The starting design is a 121-residue nanobody that sits against its target, a bacterial PqqD family protein, with CDR2 laid along a strand and the neighbouring helices, and CDR1 and CDR3 reaching in beside it. All structures and effects described here come from computational prediction rather than measurement, and real binding may differ.

Target sequence: MKITFSDCVVVPDGVLISQLQQESVILNLESEAYFGLDDVGTRFLTVLTSSDSIAAAYEKLRAEYDVDAEVLRRDILDLVDKLIDQGLLIHT

Starting nanobody: QVQLVESGGGLVQAGDSLRLSCAASGLSIAFYNLGWFRQAPGREREFVASIAKGFTTGYGTDSVKGRFAISRDNAKNTMYLQMNSLKPEDTAVYYCAASREEPTGLDYDYWGQGTQVTVSS

Modelled complex:
Amino acid sequence: MKITFSDCVVVPDGVLISQLQQESVILNLESEAYFGLDDVGTRFLTVLTSSDSIAAAYEKLRAEYDVDAEVLRRDILDLVDKLIDQGLLIHT
Amino acid sequence: QVQLVESGGGLVQAGDSLRLSCAASGLSIAFYNLGWFRQAPGREREFVASIAKGFTTGYGTDSVKGRFAISRDNAKNTMYLQMNSLKPEDTAVYYCAASREEPTGLDYDYWGQGTQVTVSS
């Protein structure tokens, strides 16, 4: 499955996210799989799921992280791809 | 300058546990994919475990699954390899590695110098 910056992502039903301090734990109730995100991954997920598109999330994250623009784009897409692969996000 | 420095290796007996540390300087591990590899004498360097940037949960190769766990501590800029139920076949030099982009095989950007782990029967 290929995802692009114009796509939107949402957390599907049956996925529980709990934030502890600046990290998060994600449980896919259907697969019973457990995943942990560190502070960076948690912030990316938070901004992604509160933005209208991946592109909108990227613009917000640019202001927060001192990384090259193209590197940040790849970081975001890599995280999204991994989360979709695990059933923790879906694109629309 | 980027440096990765492994520590915690040594001589242990089969069944023992050992925790390797890899301290990083010149980069923030929070933005890197991290991995542990090992190389026994006369053999090629092989993948042991990895953890993707953004995650606290990692993946280990089949031969160490359930026994070894990779972790990261972004605040200390250090990654770890917890090794439980060690076997003589785990004897090797262990290397940590970091990559900005998703790595393929041994294509990591930075490598540590290695730390020897020897497991006697």

Residues are numbered sequentially along each chain, not by an antibody scheme. In CDR2, Gly54 and Thr56 form backbone hydrogen bonds with target Asp38 and Gly36, while Phe55 rests on a largely hydrophobic patch. Phe31 of CDR1 covers a second patch. The binder's Lys53 and Arg100 pair with target Asp75, and its framework residues Arg72 and Asn74 hold target Asp38. Each mutant is built on, and compared with, the best design so far, called the working design.

The first mutant combines F55G and E102I. Binder Phe55 lies against target Leu37, Leu79, Lys82 and Leu83, and Glu102 forms a salt bridge with that same lysine. The mutant is predicted to bind far more weakly. It has no reliable placement on the target, plausibly because it loses both a hydrophobic ring and a charge pair.

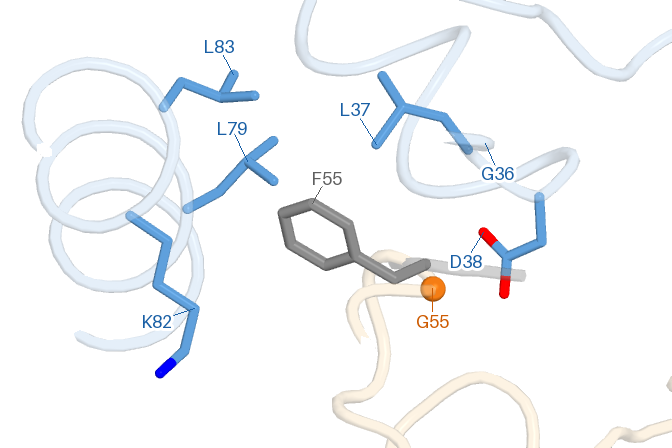
F55G, overlaid on the earlier pose, with the old side chain in gray, the new residue in orange and target residues, including Leu37, Leu79 and Leu83, in blue. These views use one predicted model apiece and draw its polar contacts as dashes; only those that persist from model to model count as bonds in the text.

F31L, F55A and R100A alter Phe55, the ring that covers target Val40, Tyr65 and Val67, and an arginine paired with target Asp75. Together they are predicted to destabilize the complex severely. The binding mode becomes uncertain, and with three side chains shortened, no single one can be blamed.

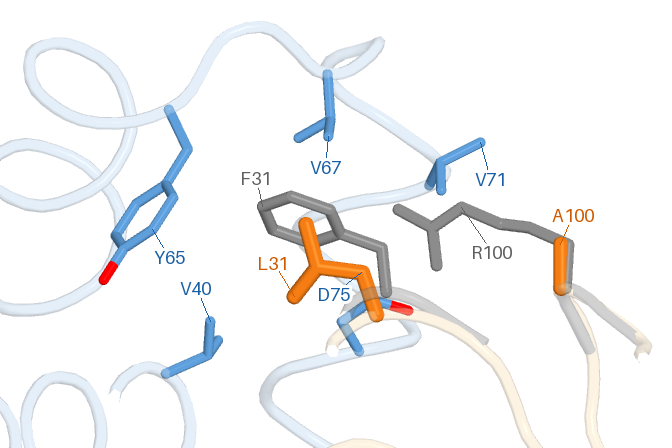
F31L and R100A, overlaid on the earlier pose near target Val40, Tyr65, Val67 and Asp75.

Next come A52E and K53R, where the alanine touches target Lys82 and the lysine pairs with target Asp75. This pair is predicted to stabilize the complex, and both substitutions enter the working design. Glu52 adds a salt bridge to target Lys82, while Arg53 reaches both Asp75 and Asp78. A closer match to the charges along this target helix probably explains the gain.

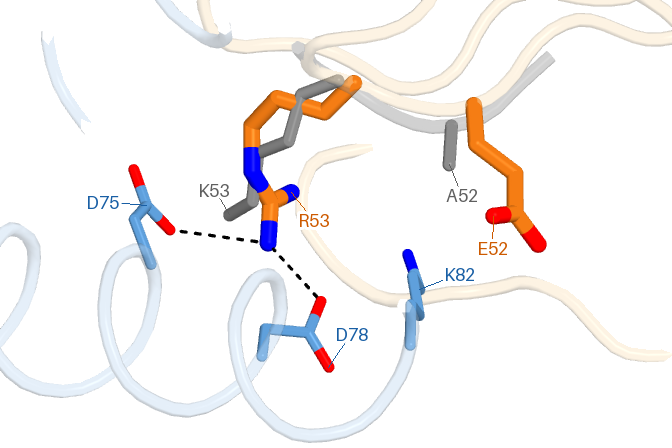
A52E and K53R with target Asp75, Asp78 and Lys82.

N33F, F55P and E102T replace Phe55 on its hydrophobic patch and two binder residues that now only graze target Lys82. Much weaker binding is predicted, with no dependable pose. Proline removes the aromatic ring and restricts the backbone, which may disturb the hydrogen bonds on either side.

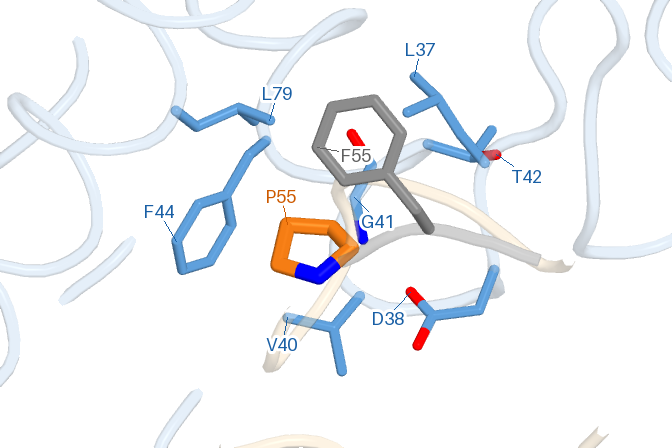
F55P, overlaid on the earlier pose near target Leu37, Asp38 and Leu79.

F55Y adds a hydroxyl to the ring beside target Leu37 and Leu79, and R100Y replaces a partner of target Asp75. The mutant is predicted to bind far more weakly and cannot be placed with confidence. Burying a hydroxyl among leucines may be costly, as may losing the salt bridge.

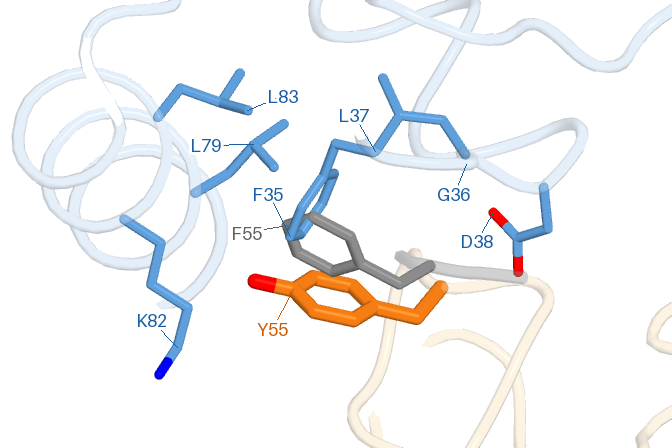
F55Y with target Leu37, Leu79, Lys82 and Leu83.

E52D shortens the acid paired with target Lys82, while T56N changes the threonine lying along target Gly36, Leu37 and Asp38. These substitutions are predicted to destabilize the complex greatly. No trustworthy contacts emerge, but aspartate may fall short of the lysine, and asparagine favors an extended backbone less than threonine does.

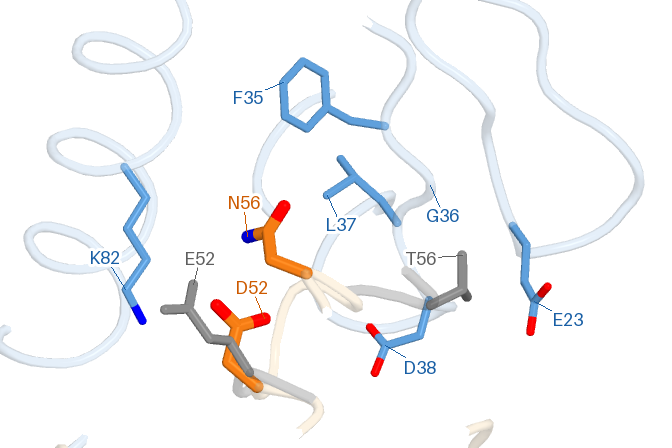
E52D and T56N, overlaid on the earlier pose near target Gly36, Leu37, Asp38 and Lys82.

F31I and G54E change the ring on target Tyr65 and Val67 and the glycine bonded to the backbone of target Asp38. Binding is predicted to be much weaker, and the pose is unresolved. The glutamate would lie near target Asp75 and Asp78, so repulsion could add to any packing lost with the ring.

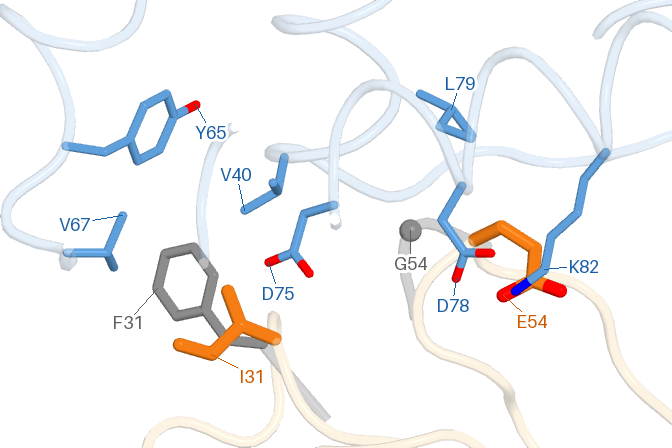
F31I and G54E, overlaid on the earlier pose near target Tyr65, Val67, Asp75 and Asp78.

A30G and E101A trim two binder residues: Ala30 brushes target Asp38 and Val40, and Glu101 now only skims target Arg74. The pair is predicted to destabilize the complex strongly. The same faint contacts persist afterward, so they do not explain the result.

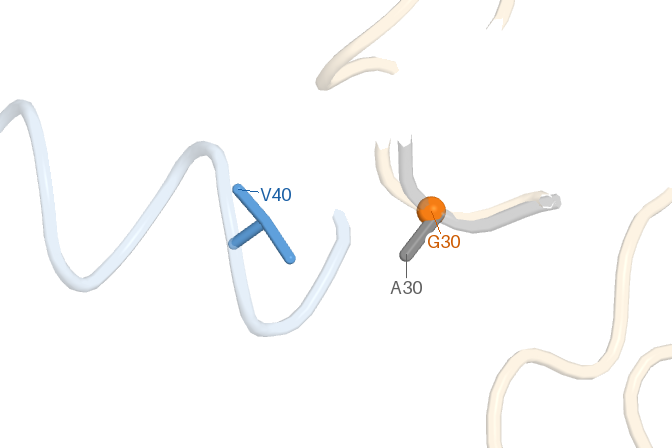
A30G beside target Val40.

A30P changes that same lightly touching alanine, and R100K swaps the arginine at target Asp75 for another basic residue. This mutant is predicted to bind far more weakly, with no settled position on the target. Proline may distort CDR1, or lysine may fail to reproduce arginine's reach.

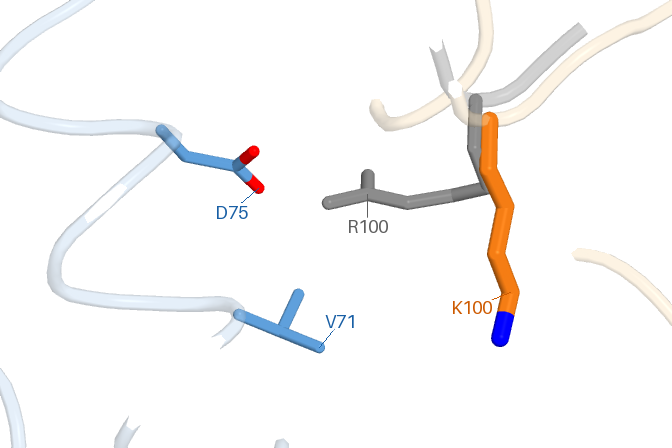
R100K, overlaid on the earlier pose near target Val71 and Asp75.

F31L, E52G and F55W alter the rings on both hydrophobic patches and remove the acid paired with target Lys82. A large destabilization is predicted, leaving no credible pose. Tryptophan may be too bulky for the site at target Leu37 and Leu79, although the other two substitutions could also account for the loss.

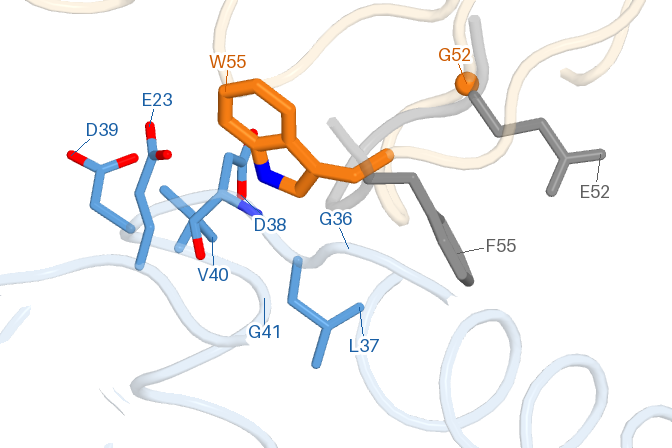
E52G and F55W, overlaid on the earlier pose near target Gly36, Leu37 and Asp38.

T57D comes with S99G. Binder Thr57 rests on target Tyr34 and Phe35 and bonds to the Gly36 backbone, whereas Ser99 has no lasting contact. The mutant is predicted to bind more tightly and becomes the working design. Asp57 keeps only the hydrogen bond, and Gly99 stays out of contact. Elsewhere, binder Phe55 trades target Leu83 for Phe35, and binder Arg100 gains a backbone hydrogen bond to target Arg74. A small resettling of the loops may be responsible, since the substituted residues' own contacts show no gain.

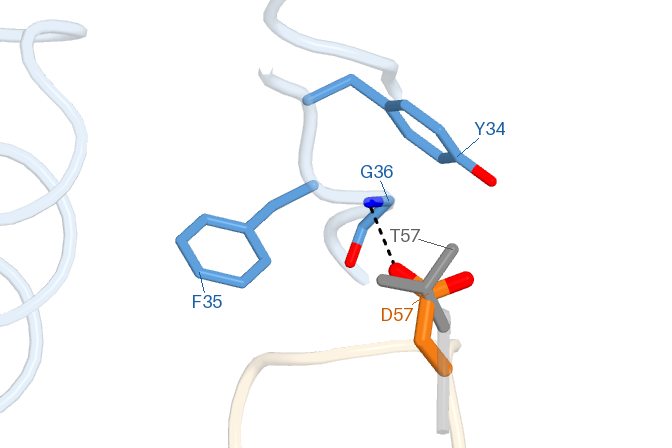
T57D with target Tyr34, Phe35 and Gly36.

F55S and D57Y replace the ring now touching target Phe35, Leu37, Leu79 and Lys82, and the aspartate bonded to target Gly36. They are predicted to destabilize the complex sharply. Tyr57 spreads over target Tyr34, Phe35 and Gly36, but Ser55 retains only Phe35. Extra contact along the strand apparently cannot make up for uncovering the leucines.

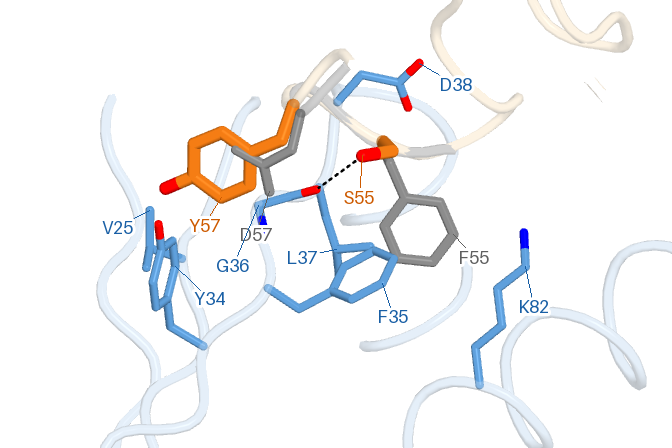
F55S and D57Y with target Tyr34, Phe35, Gly36 and Leu37.

F31L and F55L put leucine in place of both rings, one on target Tyr65 and Val67, the other on the patch around target Leu37. The predicted binding is far weaker. Leu31 reaches only target Val67, and Leu55 only target Phe35, which suggests that hydrophobicity without the ring's size and shape is not enough.

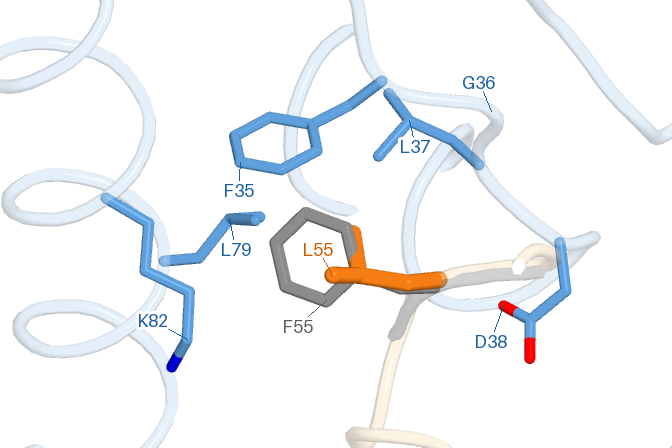
F55L with target Phe35, Leu37, Leu79 and Lys82.

E52Y and G54R enlarge the partner of target Lys82 and the glycine bonded to target Asp38. This mutant is predicted to bind much more weakly. Tyr52 hydrogen-bonds to target Asp78 and Lys82, while Arg54 enters a pocket of target Val40, Gly41, Phe44 and Leu79 and pairs with Asp75. However, the salt bridges made by binder Glu52 and Arg72 disappear. Those losses, and the cost of placing a charge in a mostly nonpolar pocket, may outweigh the added contacts.

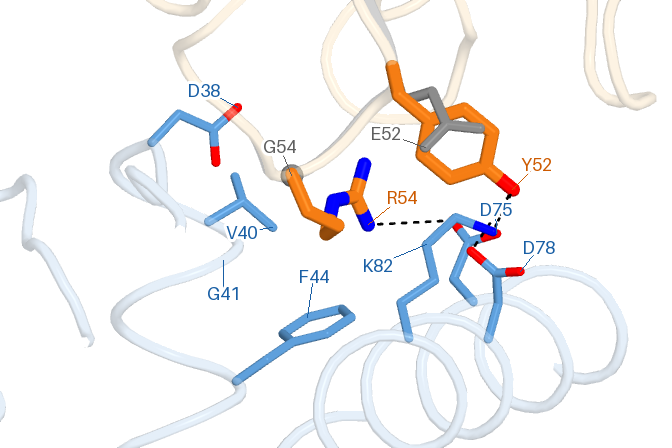
E52Y and G54R with target Val40, Phe44, Asp75, Asp78 and Lys82.

A30L and G54H add bulk where alanine skims target Val40 and glycine offers only its backbone to target Asp38. The pair is predicted to destabilize the complex, though less drastically than the previous mutant. Both new side chains meet target Val40, and His54 also touches target Gly41 and hydrogen-bonds to Asp75. Meanwhile binder Phe55 loses target Phe35 and binder Asp57 loses target Gly36, so the added bulk may shift CDR2 along the strand.

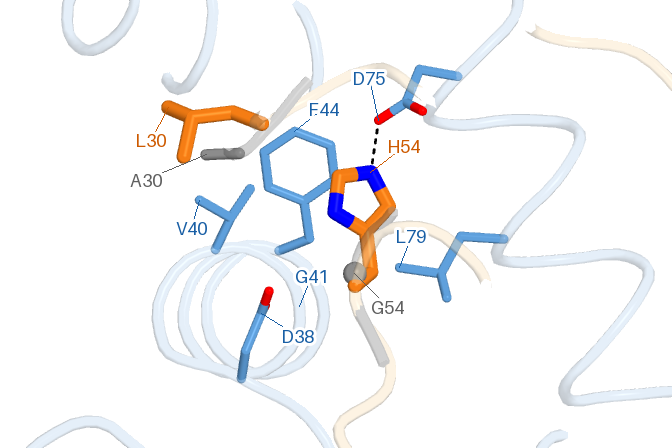
A30L and G54H with target Val40, Gly41, Phe44 and Asp75.

G54F, D57T and G58T all fall in CDR2, where Gly54 and Asp57 bond to the target backbone at Asp38 and Gly36, and Gly58 makes no consistent contact. The mutant is predicted to bind more tightly, and all three substitutions are carried forward. Phe54 keeps the backbone bond, adds another to target Asp38, and settles against target Val40, Gly41, Phe44 and Asp75. Binder Phe31 also gains target Phe44. The restored Thr57 only grazes target Phe35, and Thr58 remains out of contact. Filling the pocket with a nonpolar ring is therefore the likeliest cause, although it is not isolated.

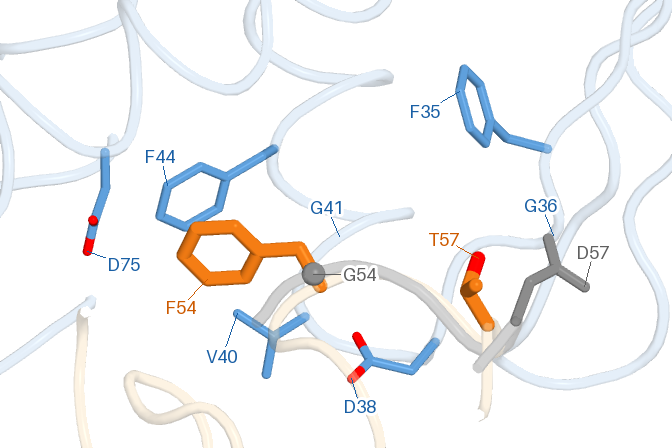
G54F and D57T with target Phe35, Asp38, Val40, Gly41 and Phe44.

R53K and F54G return two positions to their starting residues, replacing the arginine that bridges target Asp75 and Asp78 and the ring in the pocket. The reversal is predicted to destabilize the complex greatly. Lys53 touches target Asp75 without either salt bridge, and Gly54 keeps just its backbone pairing with target Asp38. This supports the value of the arginine and ring together, without separating them.

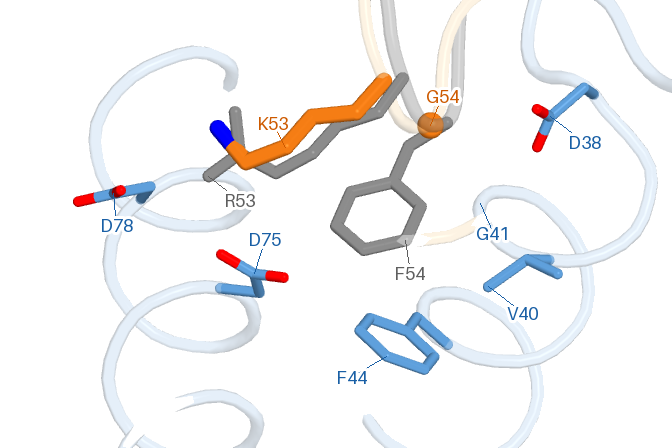
R53K and F54G with target Val40, Phe44, Asp75 and Asp78.

F54W and F55G enlarge the ring at target Val40 and Phe44 and remove its neighbour at target Leu37 and Leu79. Far weaker binding is predicted. Trp54 reaches target Leu79 and hydrogen-bonds to Asp78, but Gly55 makes no stable contact, and binder Thr56 loses its bonds to target Gly36. Phe55 may thus help hold the adjacent backbone against the target strand.

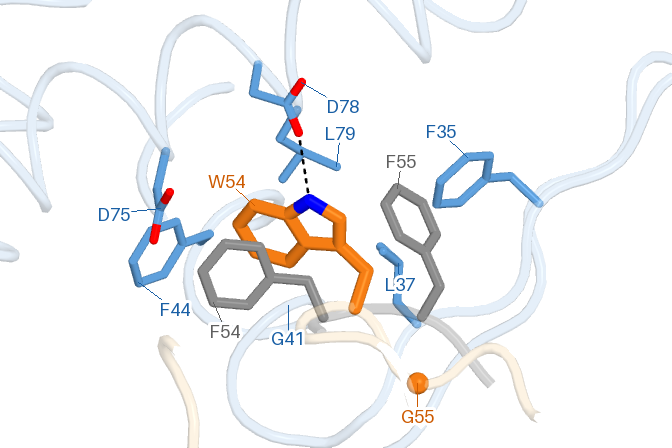
F54W and F55G with target Leu37, Phe44, Asp78 and Leu79.

F54R and T56Y replace the pocket ring and the threonine running along target Gly36 to Asp38. The mutant is predicted to bind much more weakly. Arg54 occupies the pocket and pairs with target Asp75, while binder Arg100 loses its own bridge to that acid. Tyr56 gains target Glu23 but keeps only the backbone-to-backbone hydrogen bond of those at Gly36. Arginine may simply compete for an existing partner while bringing charge into a nonpolar site.

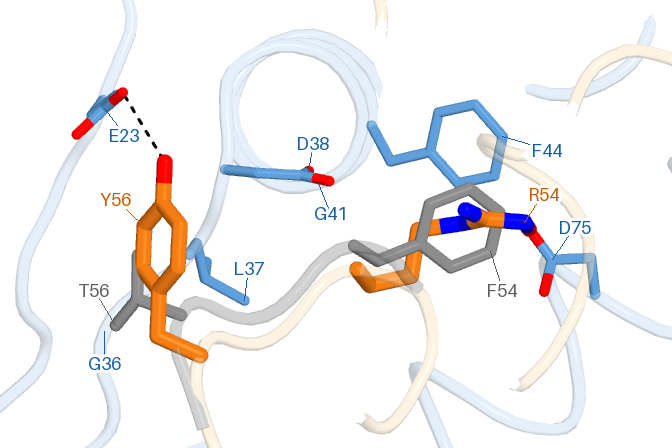
F54R and T56Y with target Glu23, Gly36, Phe44 and Asp75.

The best design overall carries A52E, K53R, G54F, G58T and S99G, with position 57 back at threonine. It is predicted to bind far more tightly than the starting nanobody, and its interface is modelled with confidence.

Final nanobody: QVQLVESGGGLVQAGDSLRLSCAASGLSIAFYNLGWFRQAPGREREFVASIERFFTTTYGTDSVKGRFAISRDNAKNTMYLQMNSLKPEDTAVYYCAAGREEPTGLDYDYWGQGTQVTVSS

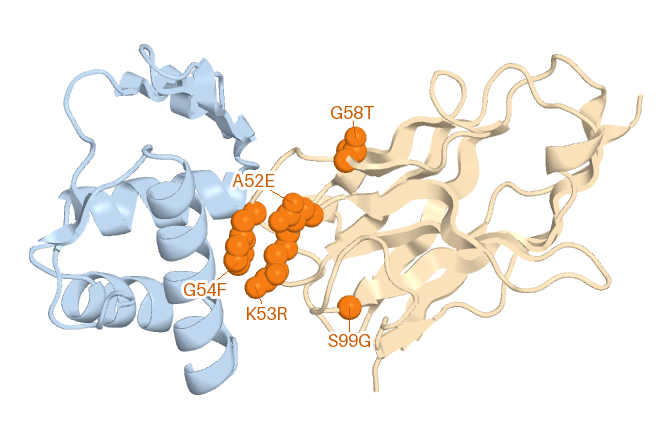
The whole final complex, with the target in pale blue, the binder in pale orange and side chains that differ from the start as orange spheres.

For this target, the predictions favor a CDR2 that pairs its backbone with target Gly36 and Asp38 and presents two adjacent phenylalanines. Binder Phe54 fills the pocket at target Val40, Gly41 and Phe44, while Phe55 covers target Phe35, Leu37, Leu79 and Lys82. Threonine suits binder position 56 along the strand, and Phe31 extends the aromatic surface over target Phe44, Tyr65 and Val67. Around this core, complementary charges are favored: binder Glu52 for target Lys82, Arg53 for target Asp75 and Asp78, Arg100 for target Asp75, and Arg72 for target Asp38.

The predictions disfavor replacing binder Phe55, whether with a small, aliphatic or different aromatic residue, as well as shrinking Phe31, exchanging Thr56 or Arg100, and putting charged or polar side chains at position 54. Because every mutant combines substitutions, these preferences are inferred from recurring patterns. Across those patterns, extra contacts do not bring tighter predicted binding when they come at the expense of the aromatic core or the backbone pairing beside it.